The binder, an antibody Fv, covered a surface of an HMA domain-containing protein from Brachyspira formed by a glycine-rich loop, parts of two helices, and an acidic stretch leading into a strand.

Target sequence: MKNVTIKIKGMGCQNCVKAVTEELSALDGVSKVNVSLENACAEVEYDESKVSTDKMLDTIKELEYEPSL

Starting design: VH: EVQLVESGGGLVQPGGSLRLSCAASGFTIYNYPMHWVRQAPGKGLEWVAYIFLKDGDTYYADSVKGRFTISADTSKNTAYLQMNSLRAEDTAVYYCARNADDEDLGPYSGPYFLYWGQGTLVTVSS VL: DIQMTQSPSSLSASVGDRVTITCRASQSISDYLAWYQQKPGKAPKLLIYSASYLLSGVPSRFSGSRSGTDFTLTISSLQPEDFATYYCQQSRTRRLTFGQGTKVEIK

This is the structural model for those sequences.
């Protein structure tokens, strides 16, 4: 199990936090997601054999936010 | 009491420029995402642009990207929409709107617009 | 990009009728949907947020529901003041999109 912090530009509300949390949590291999509006980031615990950080970035981009590592 | 008042609309020729203002009262514009939404005569609503000063963040609809710039001045508590290279299809009433916050909608705070200005008309015509 | 398709484009109904307006999303948007009422010359007015929650002060004859990607605004007993155009708006993505609108006319 690994942890990653993903910076996310463009979140301004709880609506955004909920949407990002739902999409990241739905990825197979993700066990924990904590999205912080205050810190503009997502903290993700995941199984690196099942899911990549690139997949997480693509997932957030599909919501049209701007993620980075 | 939250209030938004747009100004700066008018008649402009194609290729021209215009700057809209959205004067806010009852809250500090720095702390809230602000939006521009437009409506062409007899048509529906179209989201145009977003600014969140706290994050230094802006975002635009594809139809206006590269031509319009959203900005804000915290000392005047006012958001702006600078519109360049105007086209006939930019003719619309332009509204500013603010995100709902936690005191408005609790866990559903976001771009559900309880607060709108009354709009300012922009006409782009030869 | 998420397209929101409203139907019908317009309708006519009598006072007291049950009116139903539908909005279909081109992909899943969960419950990230709002309904607005707009009267001529006025800014839109929020009625319903998160698909089904009625904003405080909006008459209880208005309700919203979701079935998959289909969203419904219902007016249980149409009143003369309900003559307006109604819009749905998705908020799942950063770019917001509105339906084309439904004009409700009173016979």
């Amino acid at each position: 199990m690994k942890n990653v912090t993903i910076k996310i530009k463009g979140m301004g509300c709880q609506n955004c936090v909920k949407a990002v949390t739902e999409e990241l949590s739905a990825l197979d291999g993700v066990s924990k997601v904590n999205v912080s509006l205050e810190n503009a980031c997502a903290e993700v615990e995941y199984d690196e054999s099942k899911v990549s950080t690139d997949k997480m970035l693509d997932t957030i981009k599909e919501l049209e936010y701007e993620p980075s590592l | 009491e939250v209030q938004l008042v747009e100004s700066g609309g008018g008649l402009v020729q194609p290729g021209g420029s215009l700057r809209l203002s959205c004067a806010a009262s009852g809250f500090t514009i720095y702390n809230y995402p602000m939006h521009w939404v437009r409506q062409a005569p007899g048509k529906g609503l179209e989201w145009v642009a977003y600014i969140f000063l706290k994050d230094g963040d802006t975002y635009y609809a594809d139809s206006v990207k590269g031509r319009f710039t959203i900005s804000a001045d915290t000392s005047k508590n006012t958001a702006y929409l600078q519109m360049n290279s105007l086209r006939a299809e930019d003719t619309a009433v332009y509204y500013c709107a603010r995100n709902a916050d936690d005191e408005d909608l609790g866990p559903y705070s976001g771009p559900y617009f309880l607060y709108w200005g009354q709009g300012t008309l922009v006409t782009v015509s030869s | 990009d998420i397209q929101m398709t409203q139907s019908p484009s317009s309708l006519s109904a009598s006072v007291g009728d049950r009116v139903t307006i539908t909005c279909r999303a081109s992909q899943s948007i969960s419950d990230y949907l709002a309904w607005y009422q707009q009267k001529p010359g006025k800014a839109p007015k929020l009625l319903i947020y998160s698909a089904s929650y009625l904003l405080s002060g909006v008459p209880s004859r208005f309700s919203g529901s979701r079935s998959g990607t289909d969203f419904t605004l219902t007016i249980s007993s149409l009143q003369p003041e309900d003559f307006a155009t109604y819009y749905c708006q998705q908020s799942r993505t950063r770019r917001l999109t509105f339906g084309q609108g439904t004009k409700v006319e009173i016979k």

Numbering is sequential along each chain. Binder residues are marked heavy or light, and unmarked residues belong to the target. No experiment underlies these structures or binding outcomes; all were computed. Each candidate was made from, and compared with, the working design, the best found up to that point.

The first candidate, carrying heavy Y108V, light Y32F and light S91K, probably bound far less strongly than the starting design. Light Y32 in CDR-L1 had lain against N15, K18, A19 and E22, and the backbone of light S91 in CDR-L3 had hydrogen-bonded to N15. Heavy Y108 in CDR-H3 had only grazed K18. No reliable complex emerged, so the substitutions could not be judged separately.

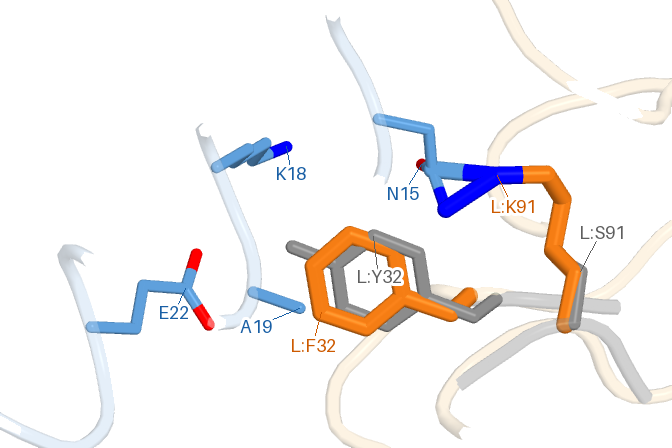
Light Y32F and light S91K are shown with old side chains in gray, new ones in orange, and target N15, K18, A19 and E22 in blue. The close-ups each come from a single predicted structure, whose polar contacts are dashed; the discussion ignores those that don't recur across predictions.

Heavy N99T, heavy G110L and light R92H probably left the binder holding less tightly. In CDR-H3, heavy T99 lost a marginal contact with G12 and C13, while heavy L110 engaged N15, but hydrogen bonds from heavy S109 to Q14 and heavy Y112 to N15 disappeared. Light H92 made a hydrogen bond to E23 where arginine had made a salt bridge. Either the disturbed loop or the weaker charge pairing could have been responsible.

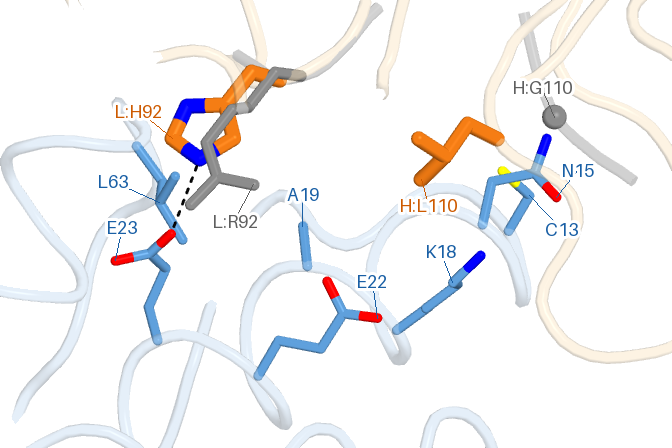
Light R92H and heavy G110L are shown with target residues including N15, E23 and L63.

For heavy F52M, heavy G110W and light R94L, the predicted effect on binding was strongly unfavorable. Heavy F52 in CDR-H2 had rested on G12, and light R94 had formed a salt bridge with E66. Leucine cannot replace that charge, and tryptophan may have crowded C13 and N15, although no dependable structure confirmed this.

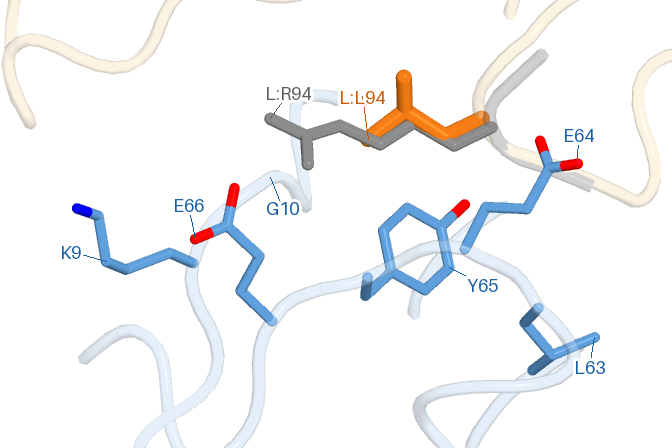
Light R94L appears beside target L63, E64, Y65 and E66.

The heavy G56N variant probably bound about as strongly as the working design and was not kept. Both residues at this CDR-H2 position merely brushed K9, suggesting a tolerant edge. A new hydrogen bond from light R94 to the E64 backbone brought no evident benefit.

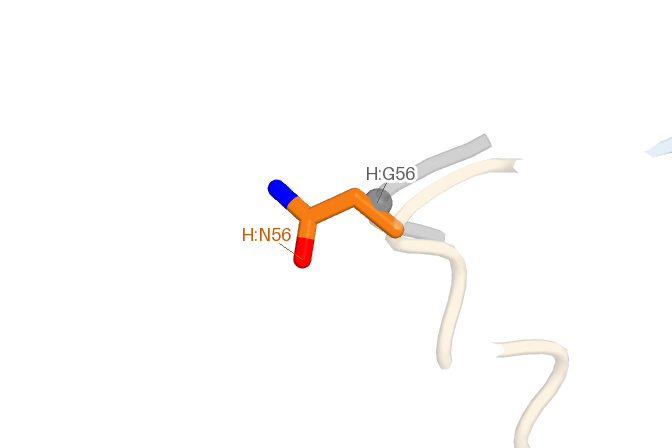
Heavy G56N is shown with no target residue near enough to draw.

Light Y32R probably loosened binding greatly, and the complex could not be modelled with confidence. Tyrosine had covered the helix from N15 to E22, hydrogen-bonding to E22 and the A19 backbone. Although arginine might pair with E22, a flexible charged chain was apparently a poor replacement for a flat ring.

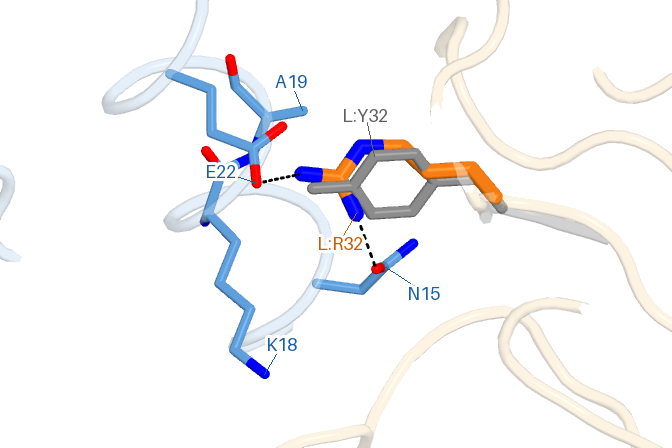
Light Y32R is shown against target N15, K18, A19 and E22.

Together, heavy P107N, heavy S109R and light S30I were predicted to be very unfavorable for binding. Heavy P107 and light S30 had been peripheral, whereas heavy S109 had hydrogen-bonded to the backbones of Q14 and N15. Arginine may have been too large for so close an approach, but its placement remained uncertain.

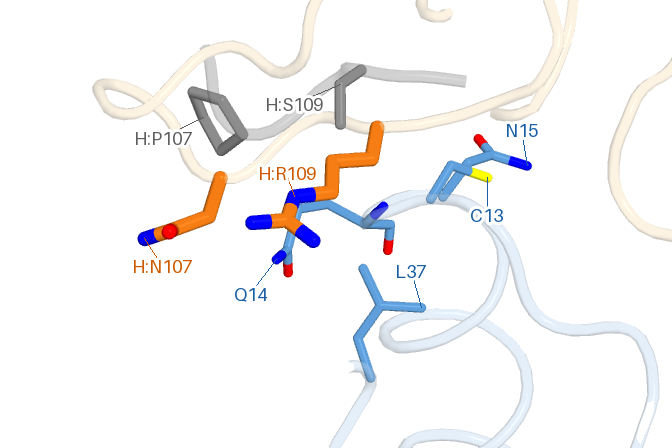
Heavy S109R and heavy P107N are laid onto the earlier design's pose beside target C13, Q14, N15 and L37.

The candidate with heavy Y108H, heavy G110T and light R94Q probably bound much more weakly and gave no trustworthy structure. The heavy positions had scarcely met the target, but light R94 had stretched across E64 and Y65 to pair with E66. Neutral glutamine could not supply that salt bridge, one plausible cost.

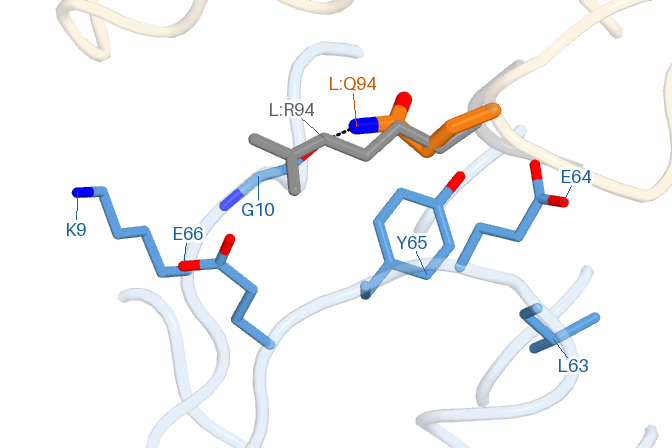
Light R94Q is shown near target L63, E64, Y65 and E66.

Heavy Y112F probably left the target less tightly held. Removing the hydroxyl ended a hydrogen bond to N15, and heavy S109 also lost its bonds to Q14 and N15. New packing elsewhere, on C13 and G10, did not compensate. The hydroxyl thus seemed to help seat CDR-H3 against the helix.

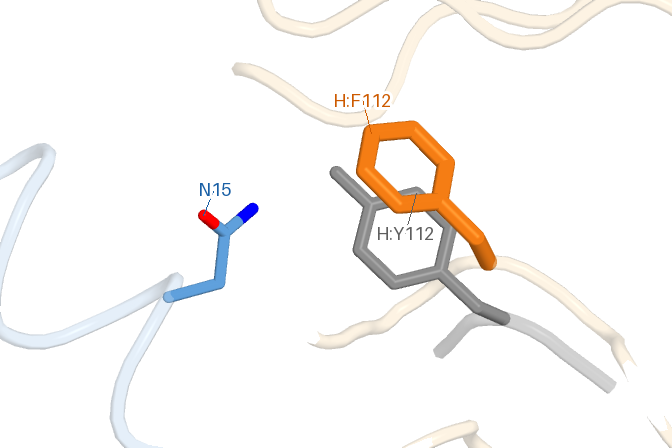
Heavy Y112F appears next to target N15.

The computed effect of heavy D57E, heavy Y112K and light Y32F was a large loss of binding. Heavy D57 had contacted K9 and the G10 backbone, while both tyrosines had hydrogen-bonded to the helix bearing N15. Losing heavy Y112 was a reasonable suspect, given the preceding candidate, but the new contacts could not be established.

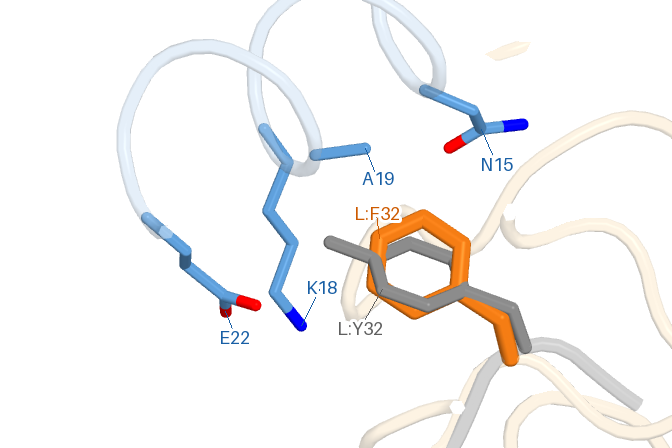
Light Y32F is drawn with target N15, K18, A19 and E22.

The variant combining heavy G56Y, heavy D102Y and light Y32R probably bound far less strongly, with no clear binding arrangement. The heavy residues had only skimmed K9 and Q14, respectively. Removal of the light Y32 ring, already damaging when arginine was tried alone, may have sufficed.

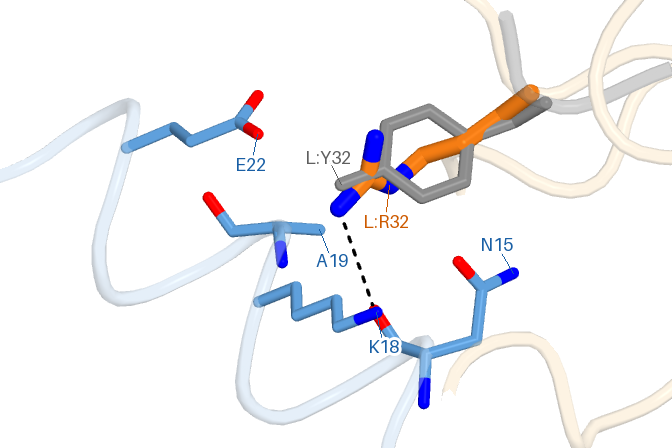
Light Y32R appears alongside target N15, K18, A19 and E22.

Heavy P33N and heavy D57T probably tightened binding, and this candidate became the working design. Heavy N33 in CDR-H1 eased away from G12. Heavy T57 still lay against K9, giving up a hydrogen bond to G10 but removing a negative charge near E66. Meanwhile, heavy Y50 gained a hydrogen bond to the G10 backbone and heavy Y59 one to E64. Reduced repulsion or a reseated CDR-H2 may have helped, though neither substitution was tested alone.

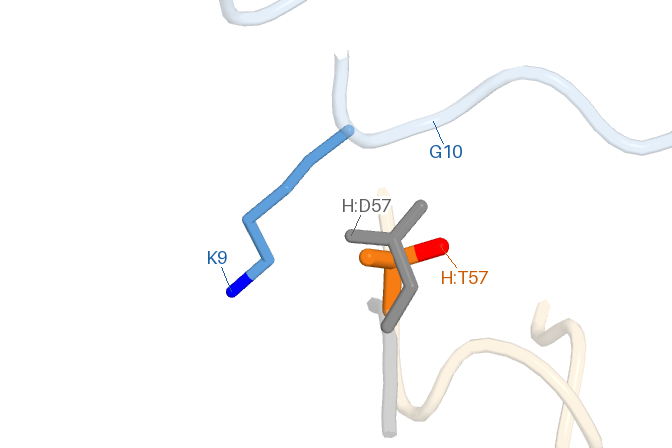
Heavy D57T is shown with target K9 and G10.

For light S30D and light R94P, the binding prediction was sharply unfavorable. Light D30 placed a negative charge near E22 and E23. Light P94 still touched E64 and Y65 but lost the E66 salt bridge and the hydrogen bonds to the L63 and E64 backbones; proline has neither a charge nor a backbone NH. Light R95 also lost its salt bridge with E64.

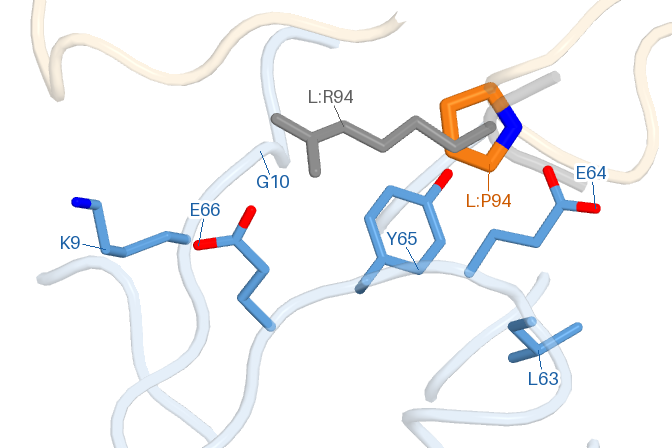
Light R94P is drawn beside target L63, E64, Y65 and E66.

The light S91K variant probably bound much less strongly. Serine had allowed its own backbone to hydrogen-bond with N15, whereas lysine yielded no credible complex. The long charged side chain may not have fitted, illustrating how even a backbone contact can depend on side-chain size.

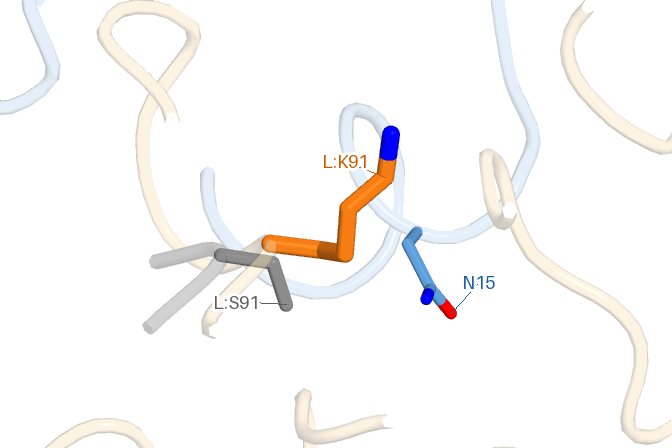
Light S91K is shown near target N15.

Heavy Y50R and light S30D probably left a far weaker hold on the target. They replaced the tyrosine bonded to the G10 backbone and again put an acid at a position next to E22. Either could have hurt, and the modelled complex was too uncertain to distinguish them.

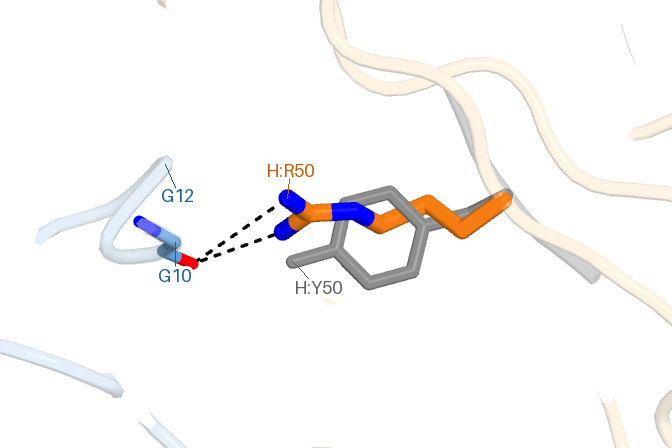
Heavy Y50R appears with target G10 and G12.

The predicted effect of light Y32F alone was favorable, and it joined the working design. Phenylalanine surrendered the hydrogen bonds to A19 and E22, but its packing extended from N15 and A19 to K18 and E22, while light S30 gained a hydrogen bond to E22. The ring apparently mattered more than its hydroxyl. In earlier candidates, accompanying substitutions or the different background may have hidden this benefit.

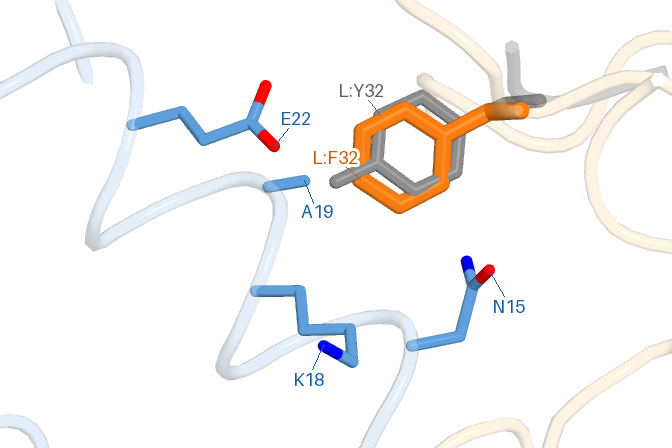
Light Y32F is shown against target N15, K18, A19 and E22.

The candidate bearing heavy Y112P, light S91K and light R92K probably bound far more weakly and could not be reliably placed. Heavy Y112 and light S91 had both hydrogen-bonded to N15, and light R92 had paired with E23. Because the first two positions were already sensitive individually, little could be inferred about the conservative exchange of arginine for lysine.

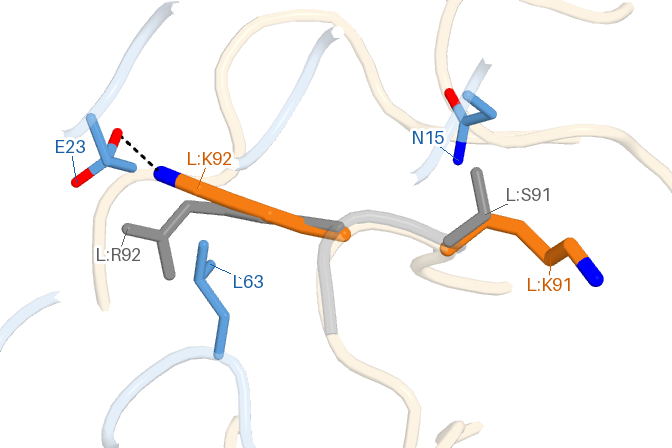
Light R92K and light S91K appear with target N15, E23 and L63.

Heavy F52N, heavy T57D and heavy P107E probably made binding tighter, and all were carried forward. Where proline had hardly reached K18, heavy E107 lay against it and formed a salt bridge. Heavy N52 only grazed G12, and the restored heavy D57 only grazed K9 and G10. The new charge pair offered a likely but untested explanation, while the reversion suggested that heavy T57 was not essential.

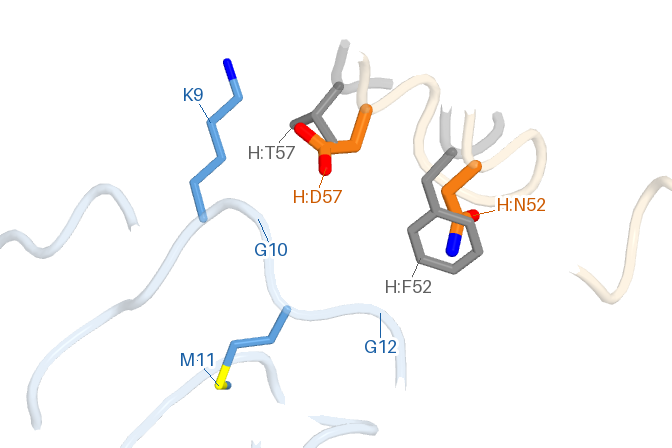
Heavy T57D and heavy F52N are drawn with target K9, G10, M11 and G12.

Heavy Y50L, light R94L and light R95Y had a strongly unfavorable computed effect on binding. Heavy L50 lost the hydrogen bond to G10. Light L94 kept its backbone bond to L63, and both new light residues still rested on E64, but the salt bridges to E66 and E64 vanished, as did the heavy Y59 bond to E64. Packing apparently could not replace these polar contacts.

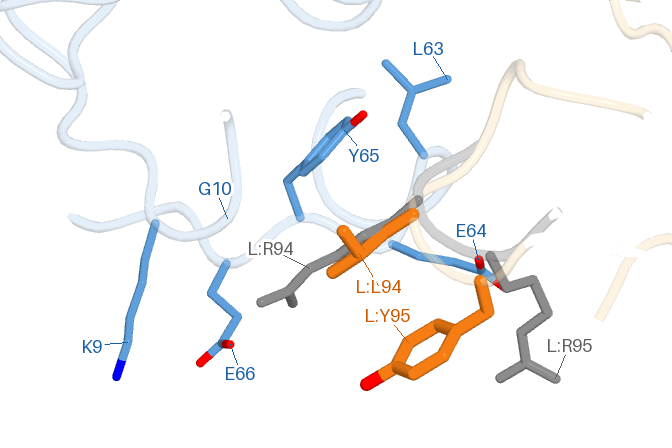
Light R94L and light R95Y are shown near target L63, E64, Y65 and E66.

The best design overall differed from the start by heavy P33N, heavy F52N, heavy P107E and light Y32F. It was predicted to bind far better than the starting design, with a confidently modelled interface.

Final design: VH: EVQLVESGGGLVQPGGSLRLSCAASGFTIYNYNMHWVRQAPGKGLEWVAYINLKDGDTYYADSVKGRFTISADTSKNTAYLQMNSLRAEDTAVYYCARNADDEDLGEYSGPYFLYWGQGTLVTVSS VL: DIQMTQSPSSLSASVGDRVTITCRASQSISDFLAWYQQKPGKAPKLLIYSASYLLSGVPSRFSGSRSGTDFTLTISSLQPEDFATYYCQQSRTRRLTFGQGTKVEIK

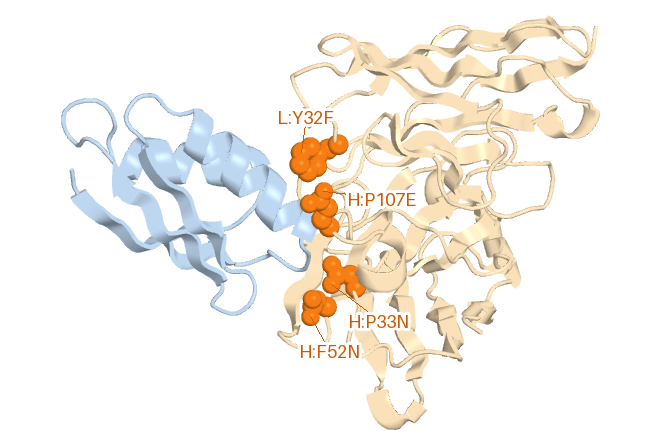
The whole final complex is shown with the target in pale blue, the binder in pale orange, and side chains that differ from the start as orange spheres.

Taken together, the predictions favored matching the target's charges: arginines at light 92, 94 and 95 facing E22 and E23, E66, and E64, respectively, and probably glutamate at heavy 107 facing K18. They favored an aromatic ring on the helix at light 32, with phenylalanine preferred, but tyrosine at heavy 112, where the hydroxyl reached N15. Tyrosines at heavy 50 and 59 supplied hydrogen bonds to G10 and E64, though their contributions were not isolated. Around N15, the predictions favored keeping light 91 small and, less certainly, heavy 109 and 110. The changes to avoid were bulk near N15, arginine in place of the ring at light 32, and, on the evidence of combined substitutions, an acid at light 30 or loss of the CDR-L3 positive charges.